# A nanobody against a cyanobacterial HEAT repeat protein

The starting design was a 113-residue nanobody that sat across helices and an adjoining loop of its target, a HEAT repeat domain-containing protein from Cyanophyceae (possibly just one domain of it).

Target sequence: QALLPLLQDEDSSVRHYAAQALGKLGNGSEPVVQALLPLLQDEDSLVRYSAAEALGNLGNDSEPVVQIHWCVILLQRR

Starting nanobody: DVQLQASGGGSVQAGGSLRLSCVASQNVSDFILTGWYRQVPGSQRERVALIVLPNINYAGSVEGRFTISRDNAKNSIYLQMNNLKPEDSAVYYCRAYISSTYWGQGTQVTVSS

Structure prediction before any mutation:
């Protein structure tokens, strides 16, 4: 999907908006979730926020494996 | 490949205006992302204005003074710069993304007191 490469863009605003858009599109497939996970450790706080929000939105409609990944990530972040 | 040709730079007095243009080799409505960035020698390139539909974002230092726009009929991306300040002096680069990022060659803006 064309948005996925933007998650690795050098401009944090681009990463922020790409993560936000992916969360709104609602595609919780494994490639999308795996592309978002590294952004939880992004240097930019807005990117971290947008990635967490996107993963949260996608978790409600995701496969169980994706939900397990989210649980692990959330526990590590706490 | 997408080609972007930037123009419209120049020298102006503080308080003046300039309009930068970036002509694309394909329809600008096809781009997921369009934007303007600027760079001063010795510094990192910084975002000035960005369109990632439906979002339009400006750097805080230019908000209210600069306006990004697109004109599909002319395959162009514009940056209207009003109330220019010496700190706006830089090389301005246009950017477009569809499946890869493409950059214009840059256009110099110099604002003197």
């Amino acid at each position: 999907q064309a948005l996925l490469p933007l998650l690795q863009d050098e401009d944090s605003s681009v990463r922020h908006y790409a993560a936000q858009a992916l969360g709104k599109l609602g595609n919780g497939s494994e490639p999308v979730v795996q592309a978002l996970l590294p952004l939880l450790q992004d240097e930019d706080s807005l990117v971290r926020y947008s990635a967490a929000e996107a993963l949260g939105n996608l978790g409600n409609d995701s496969e169980p494996v994706v939900q397990i990944h989210w649980c692990v990530i959330l526990l590590q972040r706490r | 490949d997408v080609q972007l040709q930037a123009s419209g730079g120049g020298s102006v007095q503080a308080g003046g205006s300039l309009r930068l243009s970036c002509v694309a080799s394909q329809n600008v409505s096809d781009f997921i992302l369009t934007g303007w960035y600027r760079q001063v020698p010795g510094s990192q390139r910084e975002r000035v204005a960005l369109i990632v539909l439906p979002n339009i974002n400006y750097a805080g230092s230019v908000e209210g003074r600069f306006t990004i726009s697109r004109d599909n009929a002319k395959n162009s991306i514009y940056l209207q710069m009003n109330n220019l300040k010496p700190e706006d002096s830089a090389v301005y680069y246009c950017r477009a993304y569809i499946s890869s990022t493409y950059w214009g060659q840059g256009t110099q803006v110099t604002v003197s007191s």

Numbering runs sequentially along each chain, not by an antibody scheme. All structures and binding effects here were computed, so they are plausible estimates and not measurements.

On the target's helices, V14 met the binder's L33 (CDR1) and L50 (CDR2). Target Y17 lay against the binder's L50, V52, N55 and N57, all in CDR2, and formed a hydrogen bond with the last.

The target's acidic loop made polar contacts. Its D11 accepted a hydrogen bond from the binder's framework Y37 and formed a salt bridge with framework R47, which also hydrogen-bonded to target S13. In CDR3, R95 paired with target D9, while Y97 rested on target L6 and hydrogen-bonded to the backbone of target A2.

Each mutant was built from, and compared with, the best design so far, called the template.

## CDR3 and the residues around target V14

The mutant with N to H at position 57, R to L at position 95 and Y to R at position 97 was predicted to be a much weaker binder than the template. It had no reliable placement, so its new contacts were unknown. Leucine could not replace the salt bridge to target D9, and the other substitutions altered the hydrogen-bond partners of target Y17 and A2.

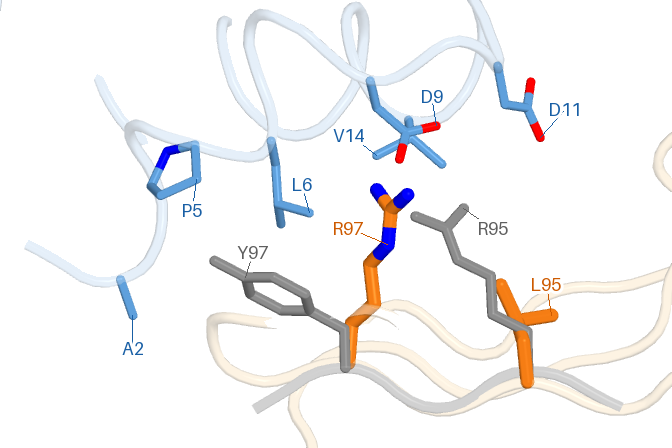
Y to R at 97 and R to L at 95, overlaid on the template's pose near target A2, L6 and D9, with old side chains gray, new ones orange and target residues blue. Here and below, any dashes link polar atoms that lie close in one sampled model; the text goes by what most predictions agree on, which may be fewer bonds.

Predicted binding fell sharply after L to H at position 50, N to H at position 55 and Y to D at position 97. No dependable pose emerged. Both histidines replaced neighbors of target Y17, and aspartate offered little to cover the greasy target L6.

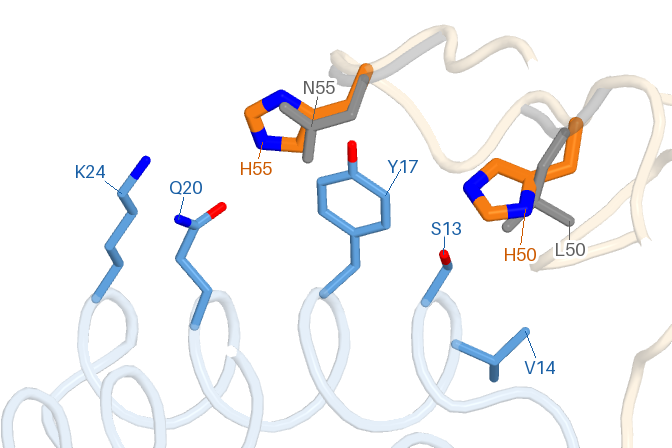
N to H at 55 and L to H at 50, overlaid on the template's pose near target V14 and Y17.

Following L to F at position 33, L to D at position 50 and R to W at position 95, the target was expected to be bound far less well. The mutant's position was uncertain. Both leucines had touched target V14, where burying a charge would probably be costly, and tryptophan could not form the salt bridge to target D9.

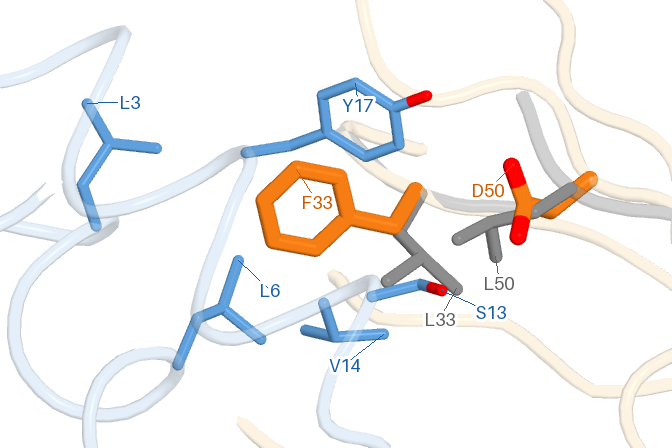
L to F at 33 and L to D at 50, overlaid on the template's pose near target L6, V14 and Y17.

Combining L to F at position 33 with N to T at position 57 gave a much weaker predicted binder. It too lacked a trustworthy pose. Phenylalanine may have fitted poorly against target V14, or the shorter reach of threonine may have spoiled the contact with target Y17.

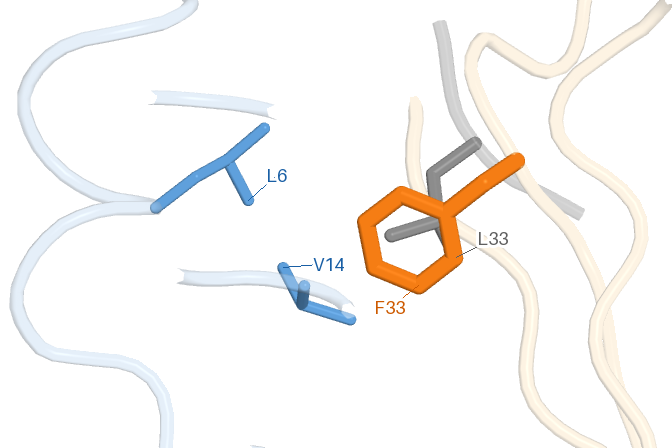
L to F at 33, with target L6 and V14.

Modelled binding dropped steeply after L to Y at position 33 and Y to L at position 97. The complex was poorly defined. Tyrosine added bulk beside target V14, while leucine at 97 stayed hydrophobic but had no hydroxyl to offer the backbone of target A2.

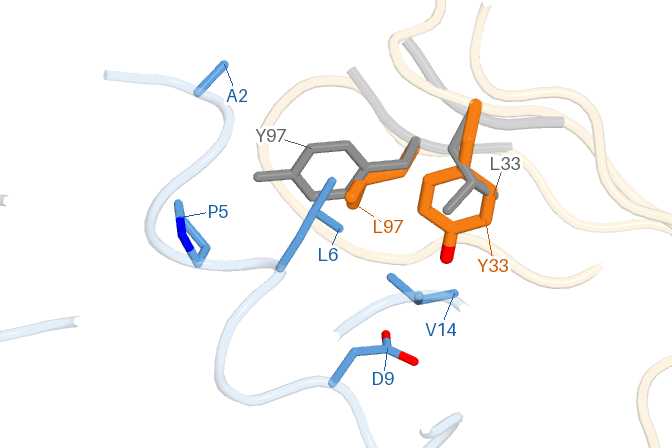
Y to L at 97 and L to Y at 33, overlaid on the template's pose near target A2, L6 and V14.

With N to K at position 57 and R to K at position 95, the target was predicted to be held far more weakly. No convincing arrangement was found. Lysine kept the charge that had faced target D9, so either arginine's shape mattered or the new lysine was unwelcome beside target Y17.

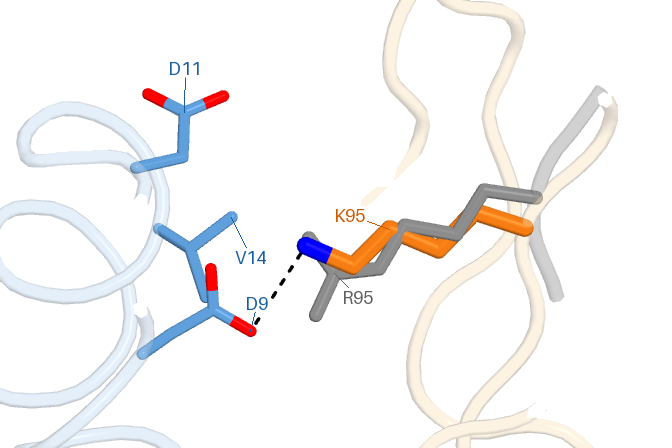
R to K at 95, with target D9, D11 and V14.

## The binder's contacts along the target helices

The mutant carrying L to Y at position 50 and Y to K at position 97 was computed to bind much more weakly. It could not be placed with confidence. A larger ring replaced the leucine lying on target V14 and Y17, and a flexible, charged chain replaced the ring on target L6.

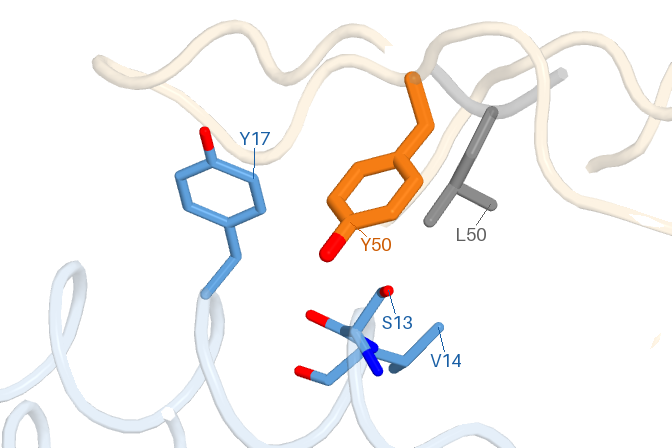
L to Y at 50, with target S13, V14 and Y17.

Binding was predicted to be greatly reduced after L to I at position 33, L to M at position 50 and Y to A at position 97. The pose was again unresolved. The first two substitutions kept greasy side chains by target V14, but alanine removed nearly everything that had reached target A2 and L6. That loss could have dominated, though it was not tested alone.

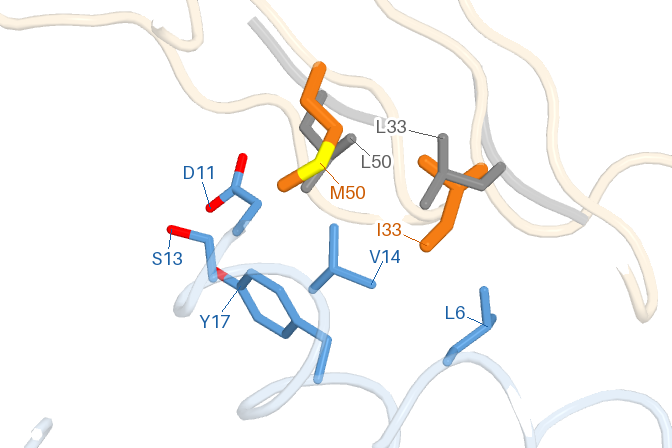
L to M at 50 and L to I at 33, with target L6, V14 and Y17.

After L to M at position 33, L to S at position 50 and N to R at position 57, the target was expected to be bound far worse. No clear binding geometry remained. Serine probably left target V14 and Y17 less covered, and arginine was much longer than the asparagine that had bonded to that tyrosine.

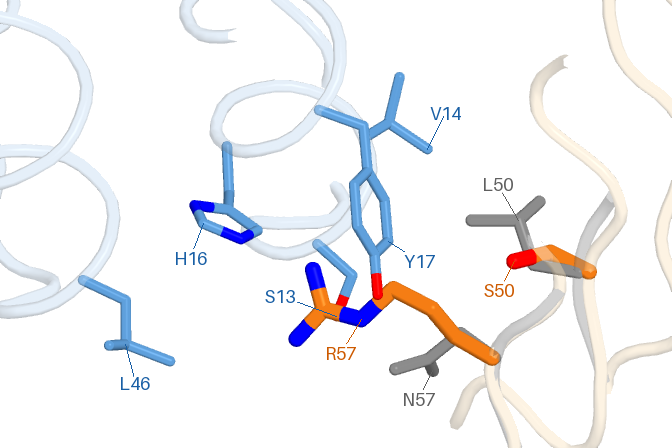
N to R at 57 and L to S at 50, overlaid on the template's pose near target V14, H16 and Y17.

The combination of L to W at position 33, L to N at position 50 and N to Y at position 55 made a far weaker predicted binder. Its orientation was doubtful. Large rings and a polar amide replaced compact side chains on target V14 and Y17, plausibly upsetting both shape and chemistry.

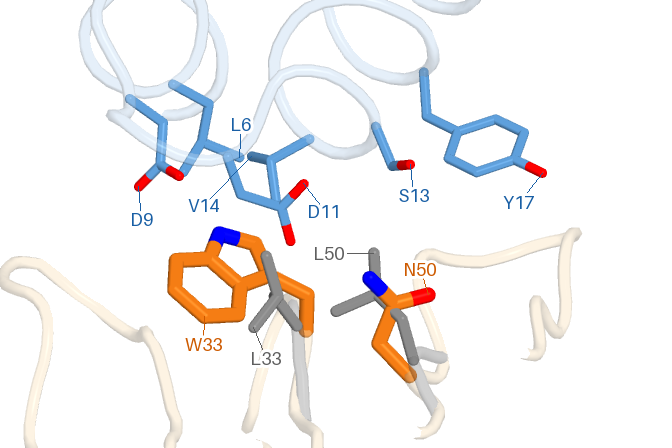
L to N at 50 and L to W at 33, overlaid on the template's pose near target L6, V14 and Y17.

## CDR1 and CDR2 near target L6 and Y17

Predicted binding improved after V to I at position 28 and V to F at position 52. Position 28, in CDR1, made no lasting contact before or after. At 52, valine had touched only target Y17, whereas phenylalanine reached target L3, L6, V14, Y17 and A18. Covering that hydrophobic patch was the likeliest explanation, although the substitutions were not separated. This mutant became the template.

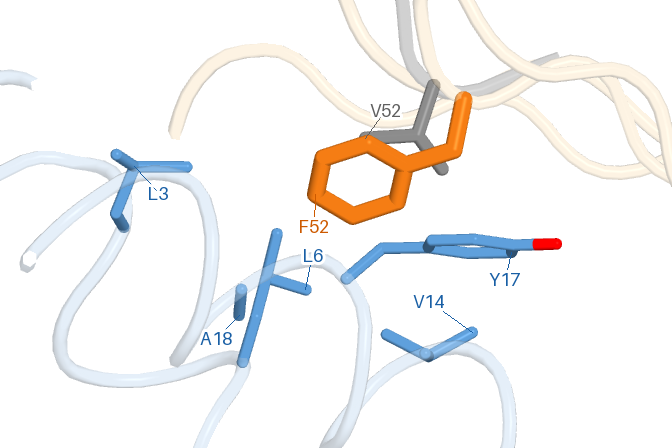
V to F at 52, with target L3, L6, V14, Y17 and A18.

Following I to P at position 32, L to V at position 50 and N to G at position 55, the target was predicted to be bound much less well. No credible pose was obtained. The binder's I32 had only grazed target L3, but proline may have distorted CDR1, while the other substitutions trimmed side chains that had lain on target Y17.

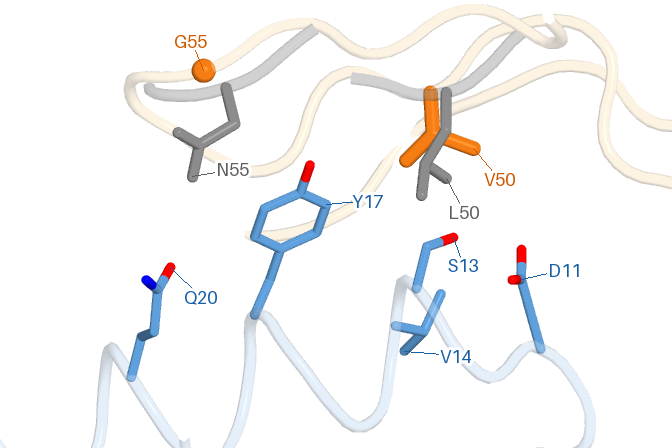
L to V at 50 and N to G at 55, with target V14 and Y17.

The mutant with L to H at position 33 and I to R at position 98 was the stronger predicted binder. Histidine kept leucine's contact with target V14 and added target L6, and the binder's L50 now also touched target S13. Position 98, in CDR3, only brushed target A2 with either side chain. The compact histidine ring may have fitted well beside the binder's F52, but the arginine could also have contributed. Both were carried into the new template.

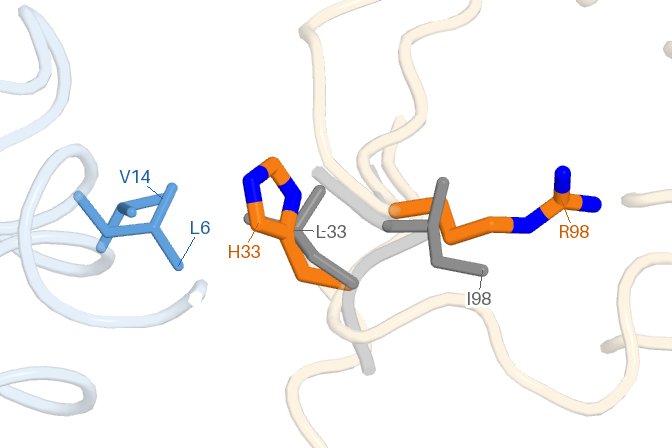
L to H at 33 and I to R at 98, with target L6 and V14.

Computed binding declined heavily after L to W at position 50 and N to I at position 57. The mutant had no dependable placement. Tryptophan may have crowded target S13, V14 and Y17, and isoleucine's side chain could not hydrogen-bond to that tyrosine.

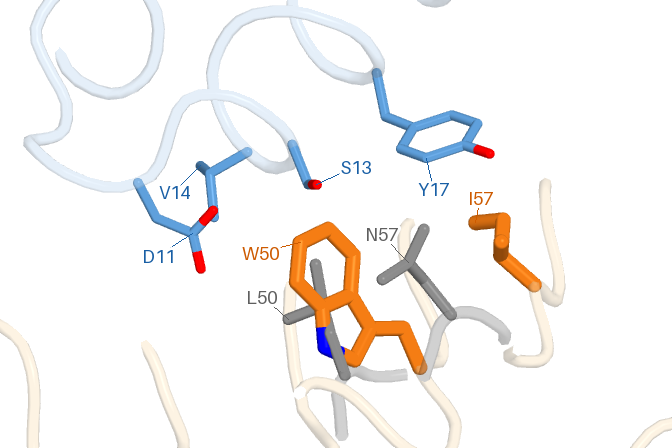
L to W at 50 and N to I at 57, with target S13, V14 and Y17.

With F to T at position 52 and N to L at position 55, the target was expected to be held far less tightly. The pose became uncertain. Threonine, about the size of the original valine, probably could not span target L6, V14, Y17 and A18, though the leucine beside target Y17 may also have hurt.

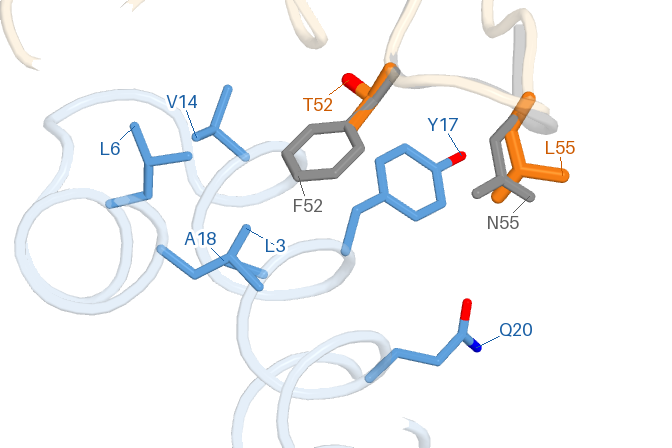
F to T at 52 and N to L at 55, overlaid on the template's pose near target L6, V14, Y17 and A18.

## Binder position 50 and the rim of the interface

Pairing L to F at position 50 with Y to T at position 97 gave a much weaker predicted binder. Here the contacts could be read. Phenylalanine touched target S13, V14 and Y17, as leucine had. Threonine still met target L6 but lost the hydrogen bond to the backbone of target A2, and the binder's H33 lost its contact with target L6. This suggested a loosening around position 97, without clearing the phenylalanine of blame.

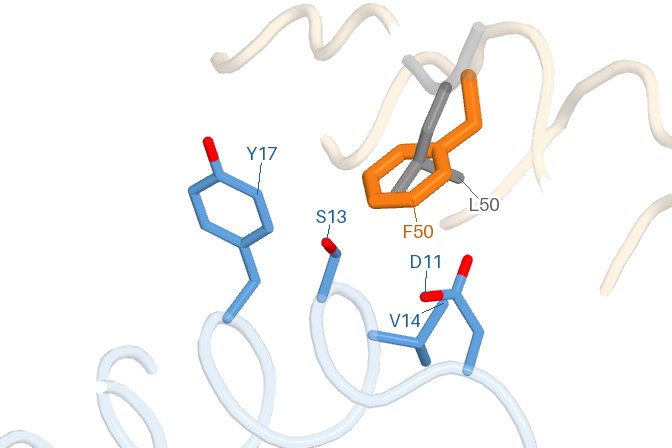
L to F at 50, with target S13, V14 and Y17.

Modelled binding rose after S to D at position 29, P to G at position 54 and I to L at position 56. Positions 29 (CDR1) and 54 (CDR2) made no persistent contact in either form, and the new L56 gained only a faint touch on target Y17. The contacts did not explain the gain, though a change in loop flexibility was possible. This mutant became the template.

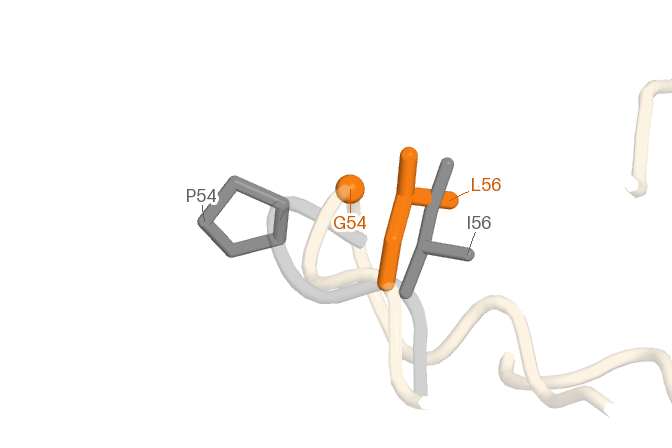
I to L at 56 and P to G at 54, with no target residue near enough to be drawn.

After L to Q at position 50, L to Y at position 56 and R to N at position 95, the target was predicted to be bound far worse. No reliable complex emerged. Glutamine made the contact with target V14 polar, tyrosine added bulk near target Y17, and neutral asparagine gave up the salt bridge to target D9.

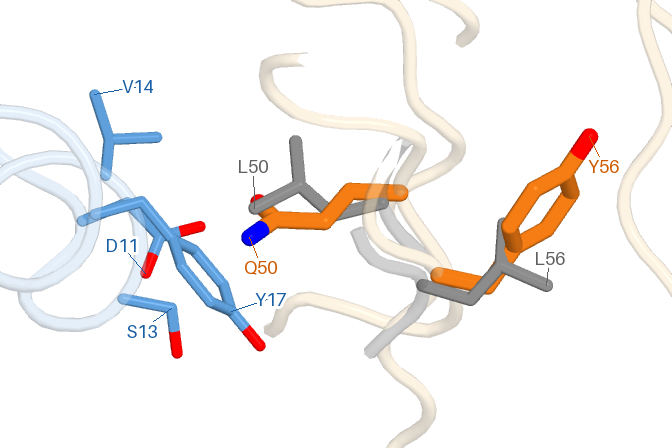
L to Q at 50 and L to Y at 56, overlaid on the template's pose near target V14 and Y17.

The mutant with L to Y at position 50 and T to V at position 101 was computed to be much the weaker binder. Its placement was unresolved. The binder's T101, in CDR3, had made no stable contact, so suspicion fell mainly on tyrosine's fit against target S13, V14 and Y17.

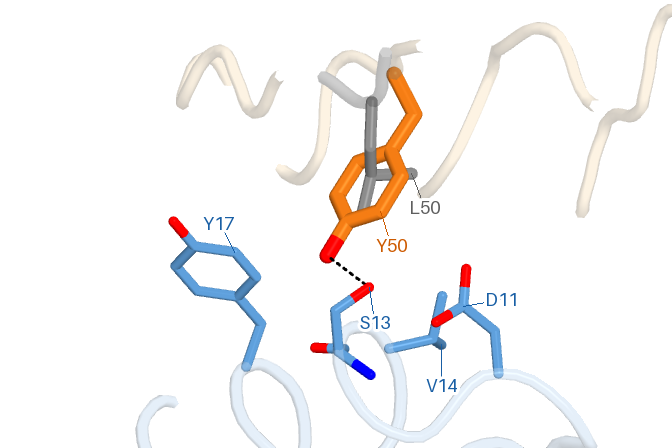
L to Y at 50, with target S13, V14 and Y17.

## The whole interface

The best design carried I28, D29, H33, F52, G54, L56 and R98. It had a confidently modelled interface and was predicted to bind far better than the starting nanobody.

Final sequence: DVQLQASGGGSVQAGGSLRLSCVASQNIDDFIHTGWYRQVPGSQRERVALIFLGNLNYAGSVEGRFTISRDNAKNSIYLQMNNLKPEDSAVYYCRAYRSSTYWGQGTQVTVSS

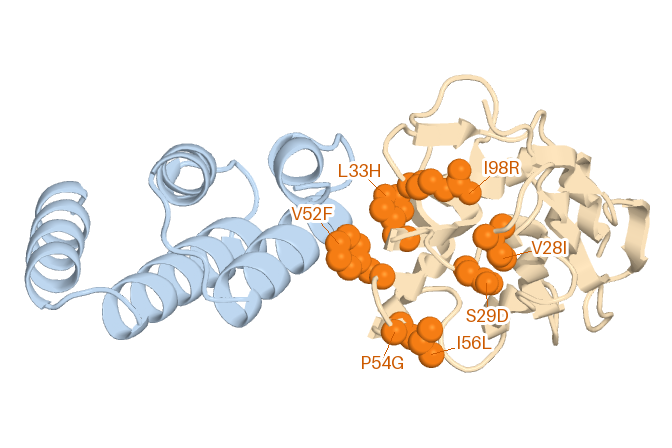
The final complex, with the target pale blue, the binder pale orange and side chains that differ from the start as orange spheres.

The predictions favored broad coverage of the target's hydrophobic helical patch. That meant phenylalanine at binder position 52 over target L3, L6, V14, Y17 and A18, histidine at 33 against target L6 and V14, and leucine at 50 across target S13, V14 and Y17. They also favored keeping the binder's small amides N55 and N57 beside target Y17, although the hydrogen bond from N57 was absent in the final model.

Around that patch, the favored design kept binder R95 paired with target D9, and binder Y97 bonded to the backbone of target A2 and resting on target L6. The framework's Y37 and R47 held target D11 throughout the successive templates but were never varied.

The predictions argued against replacing binder L50, N55, N57, R95 or Y97, shrinking F52, or putting rings larger than histidine at 33. Every mutant that did so fared much worse, but each carried several substitutions, so these are warnings from a pattern and not verdicts on single residues.